# Side-chain replacements in a minibinder against a bacterial acetyltransferase

A largely nonpolar helix poses a problem of fit. Its side chains offer surface to bury but few charges or hydrogen bonds to fix a partner's orientation, and any polar group that gets covered needs compensation for the water it loses. The site considered here is such a helix, with its adjoining loop, on a bacterial acetyltransferase of the isoleucine patch superfamily.

Target sequence: MNFKRKIFYLFYISLFRFTPEDYRPYSLFFPKVRNWLVKKFTNSCGKNIRVKHNADISPNIWIGKNSELGTRCMIHGNVHIGDNVIMGPDVKIYARNHKYERLDTPIREQGKHYLKTEIANDVWIGANSIITAGVKIGNHAIIGAGAVVTKDIPDFAIVGGVPAKIIKFRNE

Starting minibinder, 63 residues: SNMTPDEKADRLIDLVLEGRPEEYRELAREFLLDFKEDEKAKAHYESHFGWLFGQDFVDEVFG

Computed backbone of the complex, before any changes:
Amino acid sequence: MNFKRKIFYLFYISLFRFTPEDYRPYSLFFPKVRNWLVKKFTNSCGKNIRVKHNADISPNIWIGKNSELGTRCMIHGNVHIGDNVIMGPDVKIYARNHKYERLDTPIREQGKHYLKTEIANDVWIGANSIITAGVKIGNHAIIGAGAVVTKDIPDFAIVGGVPAKIIKFRNE
Amino acid sequence: SNMTPDEKADRLIDLVLEGRPEEYRELAREFLLDFKEDEKAKAHYESHFGWLFGQDFVDEVFG
Repeated sequence: MNFKRKIFYLFYISLFRFTPEDYRPYSLFFPKVRNWLVKKFTNSCGKNIRVKHNADISPNIWIGKNSELGTRCMIHGNVHIGDNVIMGPDVKIYARNHKYERLDTPIREQGKHYLKTEIANDVWIGANSIITAGVKIGNHAIIGAGAVVTKDIPDFAIVGGVPAKIIKFRNE
Repeated sequence: SNMTPDEKADRLIDLVLEGRPEEYRELAREFLLDFKEDEKAKAHYESHFGWLFGQDFVDEVFG
């Protein structure tokens, strides 16, 4: 990460991440600053993104146009978010897992698998849901609130539960 | 300090993520001083650290 991206990331994590939402006349400034900083320090950022209060994001993410980084979200690692994605509060998206296959070594000492987690276009991620590392969520999918997604989700699917299961398809 | 501005930026990021505000404040002072002769960069960093720590912090660094 180059020096300018480091500074933009530093300003975001130290201050502007915690600025309030756009619900008062003077608060229009802070949402605009959050959006601008995230555009400057992330790998790729489309137009018209919305960065909500206390979005906890790493610099190595991709975000498509018109997408939202929800209130108190946690999005760390190699995460690709497409266009027109909305999310409720407290969504978590992971991109790495601890290794655990060796039985003669503490898990904390076995390192990590670094994975790519993908959210396609026109996805609604419900509040308090968890997207586990390496999952691919198809276009037009809906993730129910509180769901824990452990497997790839096909286009148009509505899923829910822990672990998440397909409830139905929007196009059926 | 022997750190470059780039190395100070990495350390400042770590201090925020580790929740070490007193060490962050101390290094922020050194970082700001690195730019005392660069009026454009100085203005940007003064604004940020003034917002974060108060104007007295900025005044003490360059006073």

All structures are computer models, and all effects on binding are predicted from them rather than measured.

The target presents nonpolar Phe3, Ile7, Leu10, Phe11, Ile13 and Leu15, interspersed with Lys6, Tyr9 and Ser14. Helix 1 of the binder runs along the site from target Phe3 to Ser14, helix 2 meets target Phe3, Ile7 and Leu10, and helix 3 covers the end around target Phe11 and Leu15. Every replacement is in the binder, and each mutant is compared with the parent, meaning the best design so far.

Mutant 1. Val16→Met/His48→Leu is strongly disfavored by the calculation. In the parent, Val16 of helix 1 rests against target Ile13 and Ser14, while His48 of helix 3 touches target Phe11 and Leu15 and hydrogen-bonds to Ser14. Leucine cannot make that bond, and methionine needs more room than valine. Either could matter, but the mutant cannot be placed reliably on the target.

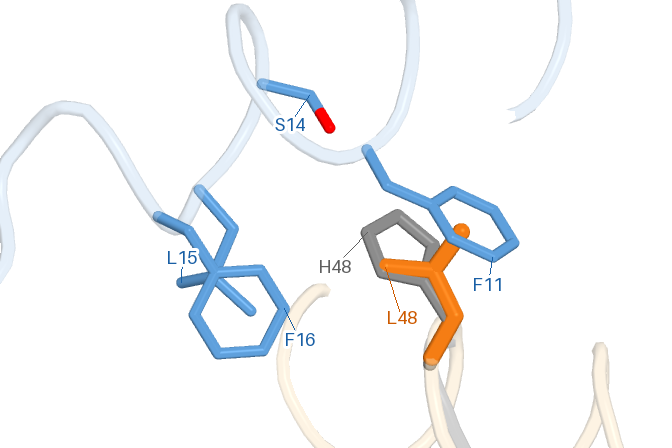
His48→Leu overlaid on the parent's pose, with the old side chain gray, the new one orange, and target Phe11, Ser14, Leu15 and Phe16 blue. The close-ups each come from a single predicted structure, whose polar contacts are dashed; only those that persist from model to model count as bonds in the text.

Mutant 2. Leu12→Phe is predicted to weaken binding greatly. Leu12, on helix 1, lies against target Leu10. Phenylalanine is also nonpolar, so the likely difficulty is fitting a broad, rigid ring into space suited to leucine. No dependable model of the complex emerges to confirm this.

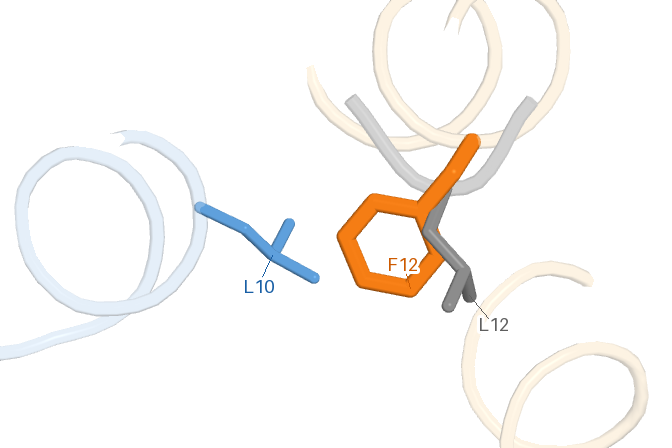
Leu12→Phe beside target Leu10, overlaid on the parent's pose.

Mutant 3. The Asp6→Glu mutant is expected to be a much weaker binder. Asp6 of helix 1 touches target Phe3 and forms a salt bridge with target Lys6. Glutamate keeps the charge but carries it one methylene farther out, which suggests that reach matters here, although the mutant's binding geometry is uncertain.

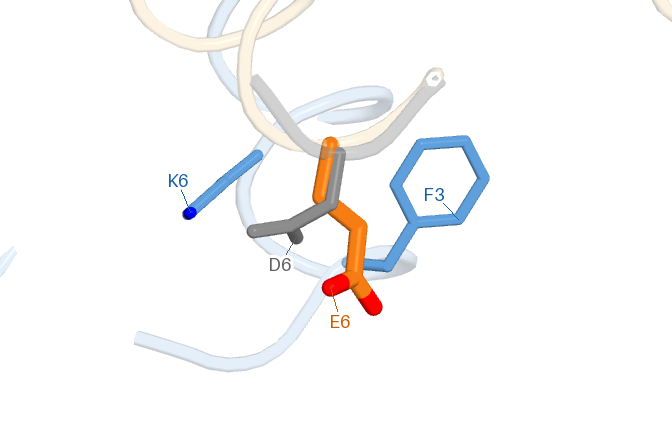
Asp6→Glu with target Phe3 and Lys6, overlaid on the parent's pose.

Mutant 4. Ile13→Met/His48→Met is heavily disfavored by the calculation. The binder's Ile13, on helix 1, sits among target Lys6, Tyr9 and Leu10. Methionine exchanges its branched shape for a flexible chain, and at position 48 gives up the ring that hydrogen-bonds to target Ser14. The complex is poorly defined, and the two effects cannot be separated.

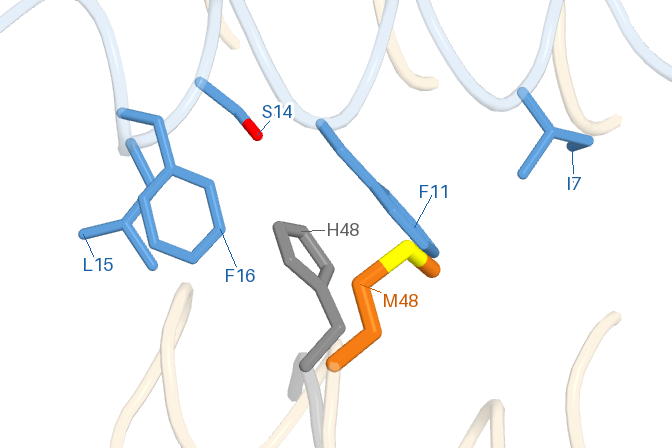
His48→Met in the parent's pose, near target Phe11, Ser14 and Leu15.

Mutant 5. Asp6→Met/Asp10→Trp is predicted to weaken binding sharply. Both helix 1 aspartates pair with the positive charge of target Lys6 in the parent. Larger, neutral side chains cannot form salt bridges, and their extra nonpolar surface apparently does not compensate. No trustworthy bound arrangement is found.

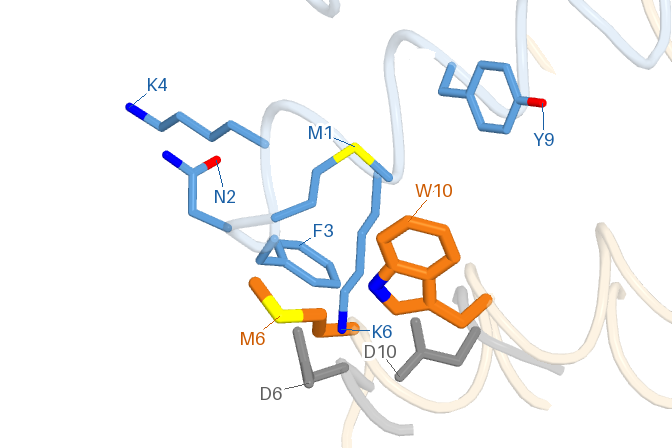
Asp6→Met/Asp10→Trp in the parent's pose, near target Phe3, Lys6 and Tyr9.

Mutant 6. Phe31→Gln is expected to give a far weaker binder. Phe31 projects from helix 2 onto target Phe3 and Ile7. A polar amide is a poor partner for these hydrocarbon side chains, so lost hydrophobic packing is a reasonable explanation, though the mutant's placement is unreliable.

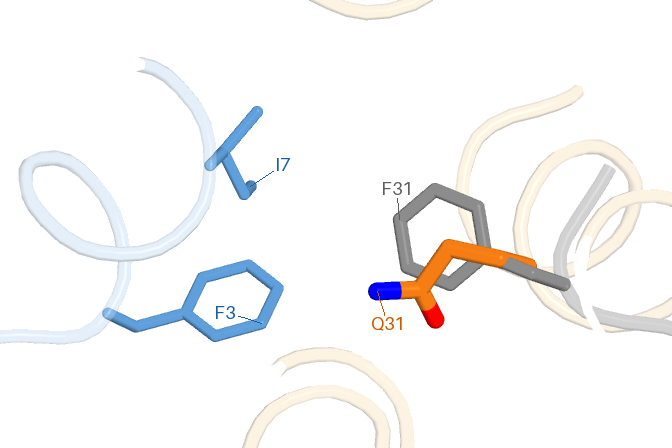
Phe31→Gln with target Phe3 and Ile7.

Mutant 7. Tyr45→Leu/His48→Ala is strongly disfavored by the calculation. Tyr45 covers target Ile7 and Phe11, a turn away from His48 on helix 3. Shrinking both residues probably uncovers much of target Phe11, and alanine has no side-chain hydrogen bond to offer target Ser14. The model settles on no convincing complex, and the starting design remains the parent.

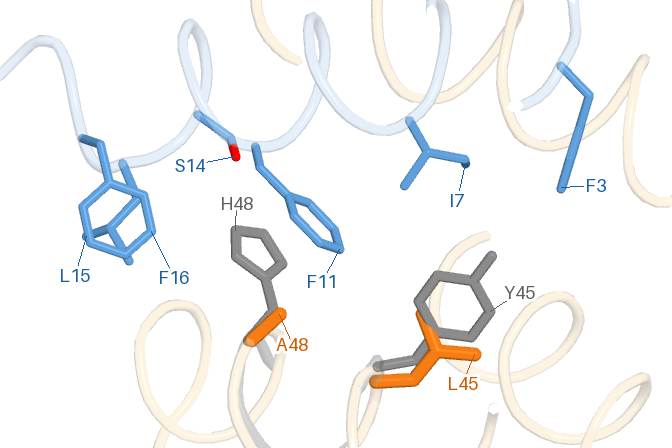
Tyr45→Leu/His48→Ala overlaid on the parent's pose, with target Ile7, Phe11, Ser14 and Leu15.

Mutant 8. Ala9→Leu is predicted to strengthen binding. The alanine methyl group on helix 1 reaches only target Phe3 and Lys6. Leucine keeps these contacts and extends to target Ile7 and Leu10, apparently filling a nonpolar space between successive turns of the target helix. Since nothing else is replaced, the gain can be assigned to Leu9, which is carried forward.

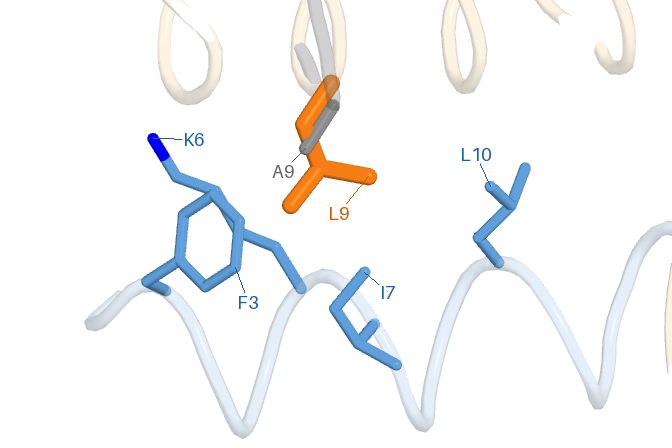
Ala9→Leu among target Phe3, Lys6, Ile7 and Leu10.

Mutant 9. With Leu17→Ile/Phe31→Met, the design is expected to be a much weaker binder. Leu17 of helix 1 touches target Ile13, and isoleucine moves its branch closer to the backbone. Methionine keeps position 31 nonpolar but offers no flat ring to target Phe3 and Ile7. Either change of shape may be responsible, and the mutant's contacts cannot be established.

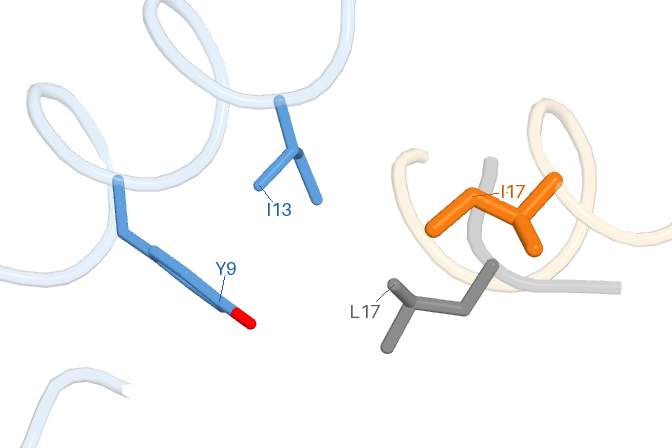
Leu17→Ile in the parent's pose, beside target Tyr9 and Ile13.

Mutant 10. Glu46→Arg/Leu52→Gln is favored by the calculation. Both positions lie on helix 3. Leu52 only grazes target Ser14, whereas the glutamine amide hydrogen-bonds to that residue's backbone. Position 46 has no persistent target contact before or after, and binder Trp51 loses its contact with target Leu15. The new bond is a plausible source of the gain, but the charge reversal may also contribute. Both replacements enter the parent.

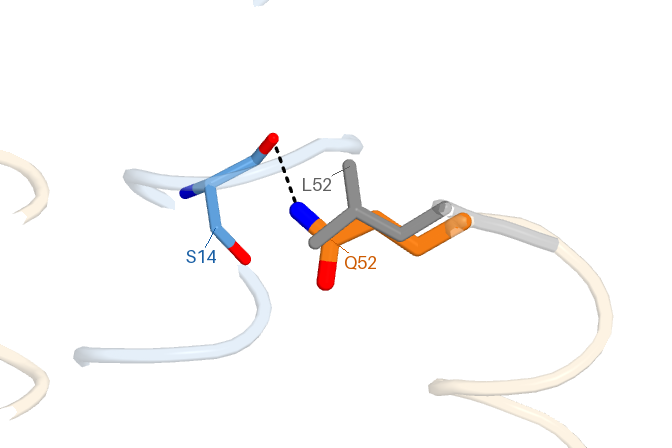
Leu52→Gln beside target Ser14.

Mutant 11. His44→Val/Trp51→Leu is expected to give a stronger binder. On helix 3, valine takes over histidine's contact with target Phe11, offering a wholly nonpolar surface to the ring. Trp51 had rested on target Phe30, while the smaller leucine only brushes target Leu15 and Phe16. These contacts do not clearly explain the gain, and neither replacement can be credited alone. This mutant becomes the parent.

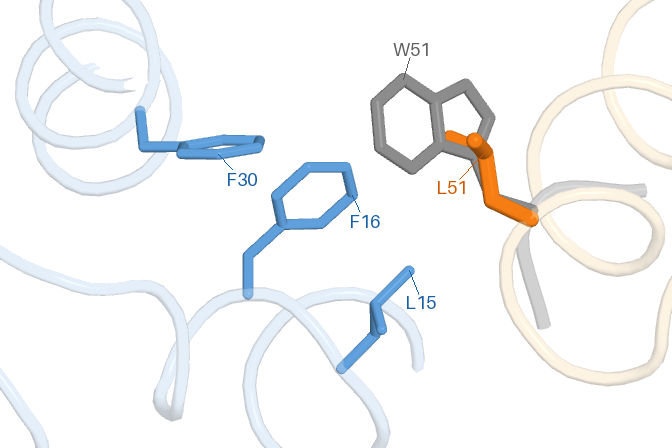
Trp51→Leu with target Leu15, Phe16 and Phe30.

Mutant 12. Phe31→Val/His48→Ile is predicted to weaken binding greatly. Valine falls short of target Phe3 and Ile7. Isoleucine still touches target Phe11 but loses Leu15 and the hydrogen bond to Ser14. Although binder Gln52 now reaches target Leu15, the disturbance seems to spread: binder Leu9 parts from target Leu10, and binder Val44 and Tyr45 from target Phe11.

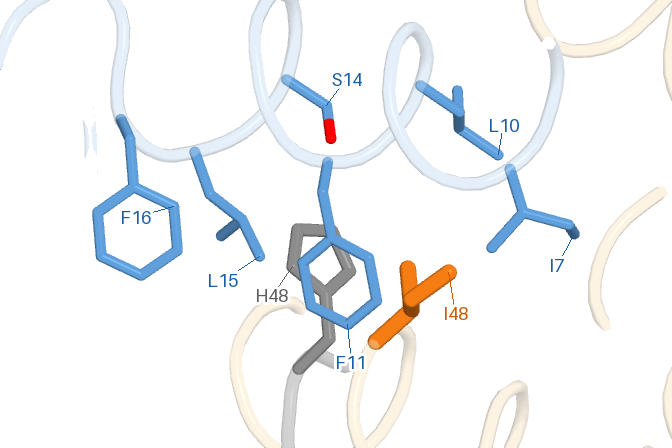
His48→Ile near target Phe11, Ser14 and Leu15.

Mutant 13. Phe31→Leu is strongly disfavored by the calculation. Leucine holds no lasting contact where the ring met target Phe3 and Ile7, and a contact gained between binder Pro5 and target Phe3 does not make up the difference. This single replacement suggests that hydrophobicity is insufficient at position 31 without the ring's reach and broad face.

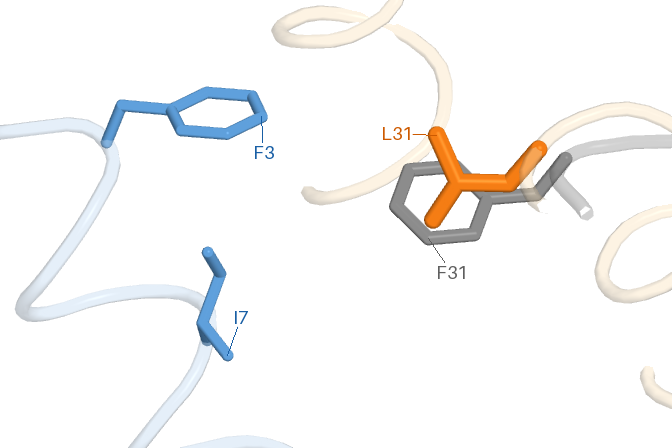
Phe31→Leu with target Phe3 and Ile7.

Mutant 14. The Ile13→Met/Tyr45→Val mutant is expected to be a far weaker binder. Methionine retains the contacts with target Lys6, Tyr9 and Leu10, and binder Pro5 again meets target Phe3. Valine, however, loses the tyrosine's hold on target Ile7 and Phe11. This points toward position 45, without excluding a cost from the more flexible methionine.

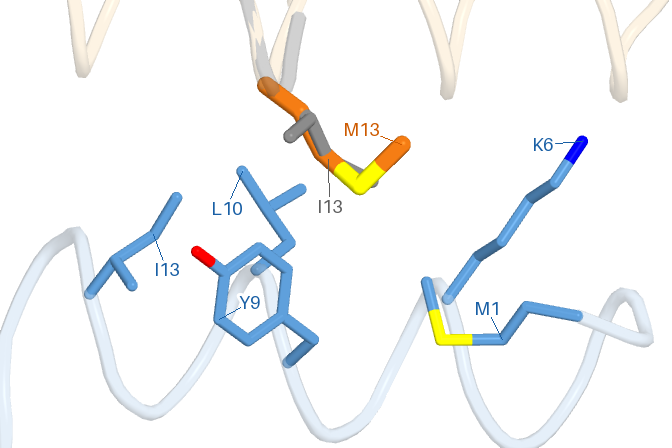
Binder Ile13→Met among target Lys6, Tyr9, Leu10 and Ile13.

Mutant 15. Leu9→Lys/Val16→Ala is predicted to weaken binding severely. In the parent's geometry, lysine would put a positive charge among target Phe3, Ile7 and Leu10, close to the like charge of target Lys6. Alanine would also offer less surface to target Ile13 and Ser14. Both costs are inferred, since no reliable bound structure results.

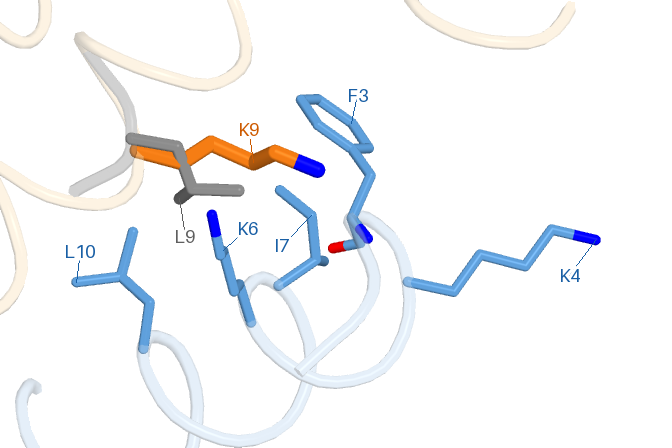
Leu9→Lys overlaid on the parent's pose, among target Phe3, Lys6, Ile7 and Leu10.

Mutant 16. Leu12→Ile is heavily disfavored by the calculation. The isomer still touches target Leu10, but Tyr24 of binder helix 2 no longer does. This is a small visible change for so large an effect. Taken with mutant 2, it suggests that leucine's particular shape helps organize the surrounding packing.

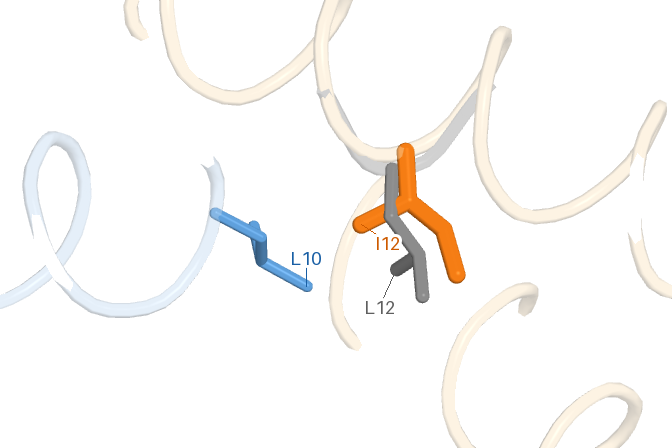
Leu12→Ile beside target Leu10.

Mutant 17. Leu9→Phe/Phe31→Val is expected to give a much weaker binder. Phe9 keeps contact with target Phe3, Ile7 and Leu10 but loses Lys6, while binder Ile13 gains a contact with target Ile13. Val31 again fails to engage the target. Because removing the ring at position 31 is costly by itself, this mutant says little about whether position 9 tolerates phenylalanine.

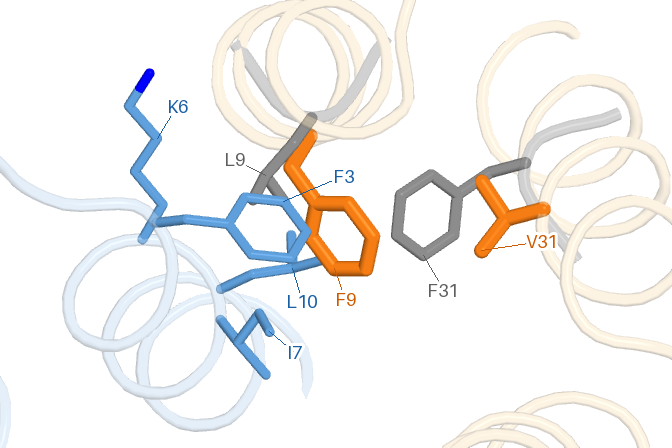
Leu9→Phe/Phe31→Val with target Phe3, Lys6, Ile7 and Leu10.

The best design overall is mutant 11, which carries Ala9→Leu/His44→Val/Glu46→Arg/Trp51→Leu/Leu52→Gln. It is predicted to bind far more strongly than the starting design, and its interface is modelled with confidence.

Final sequence: SNMTPDEKLDRLIDLVLEGRPEEYRELAREFLLDFKEDEKAKAVYRSHFGLQFGQDFVDEVFG

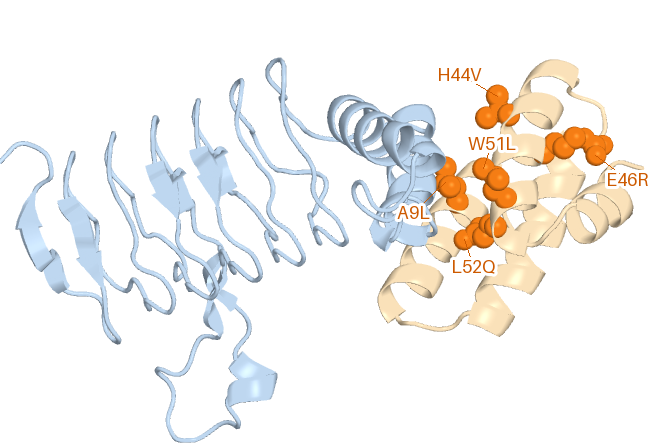
The final complex, with the target pale blue, the binder pale orange, and side chains that differ from the start as orange spheres.

For this target, the predictions favor closely fitted nonpolar side chains along the helix. The clearest evidence comes from single replacements, which support binder Leu9 among target Phe3, Ile7 and Leu10, binder Leu12 against target Leu10, and the ring of binder Phe31 over target Phe3 and Ile7. Binder Ile13, Val16, Leu17 and Tyr24 extend this surface, while Val44 and Tyr45 cover target Phe11, although their individual contributions are not isolated.

The favored design also has polar partners toward each end of the site. Binder Asp6 and Asp10 pair with target Lys6, with the shorter acid preferred at position 6. Binder His48 and Gln52 hydrogen-bond to target Ser14, the glutamine reaching both its backbone and its side chain in the final model. Every mutant lacking His48 is disfavored, though each carries a second replacement.

The predictions argue against shrinking the rings at binder positions 31 and 45, exchanging the partners of target Lys6 and Ser14 for nonpolar residues, and probably placing a charge at position 9. Even replacements that look conservative, such as Asp6→Glu and Leu12→Ile, carry large predicted costs, so length and branching deserve as much attention here as chemical class.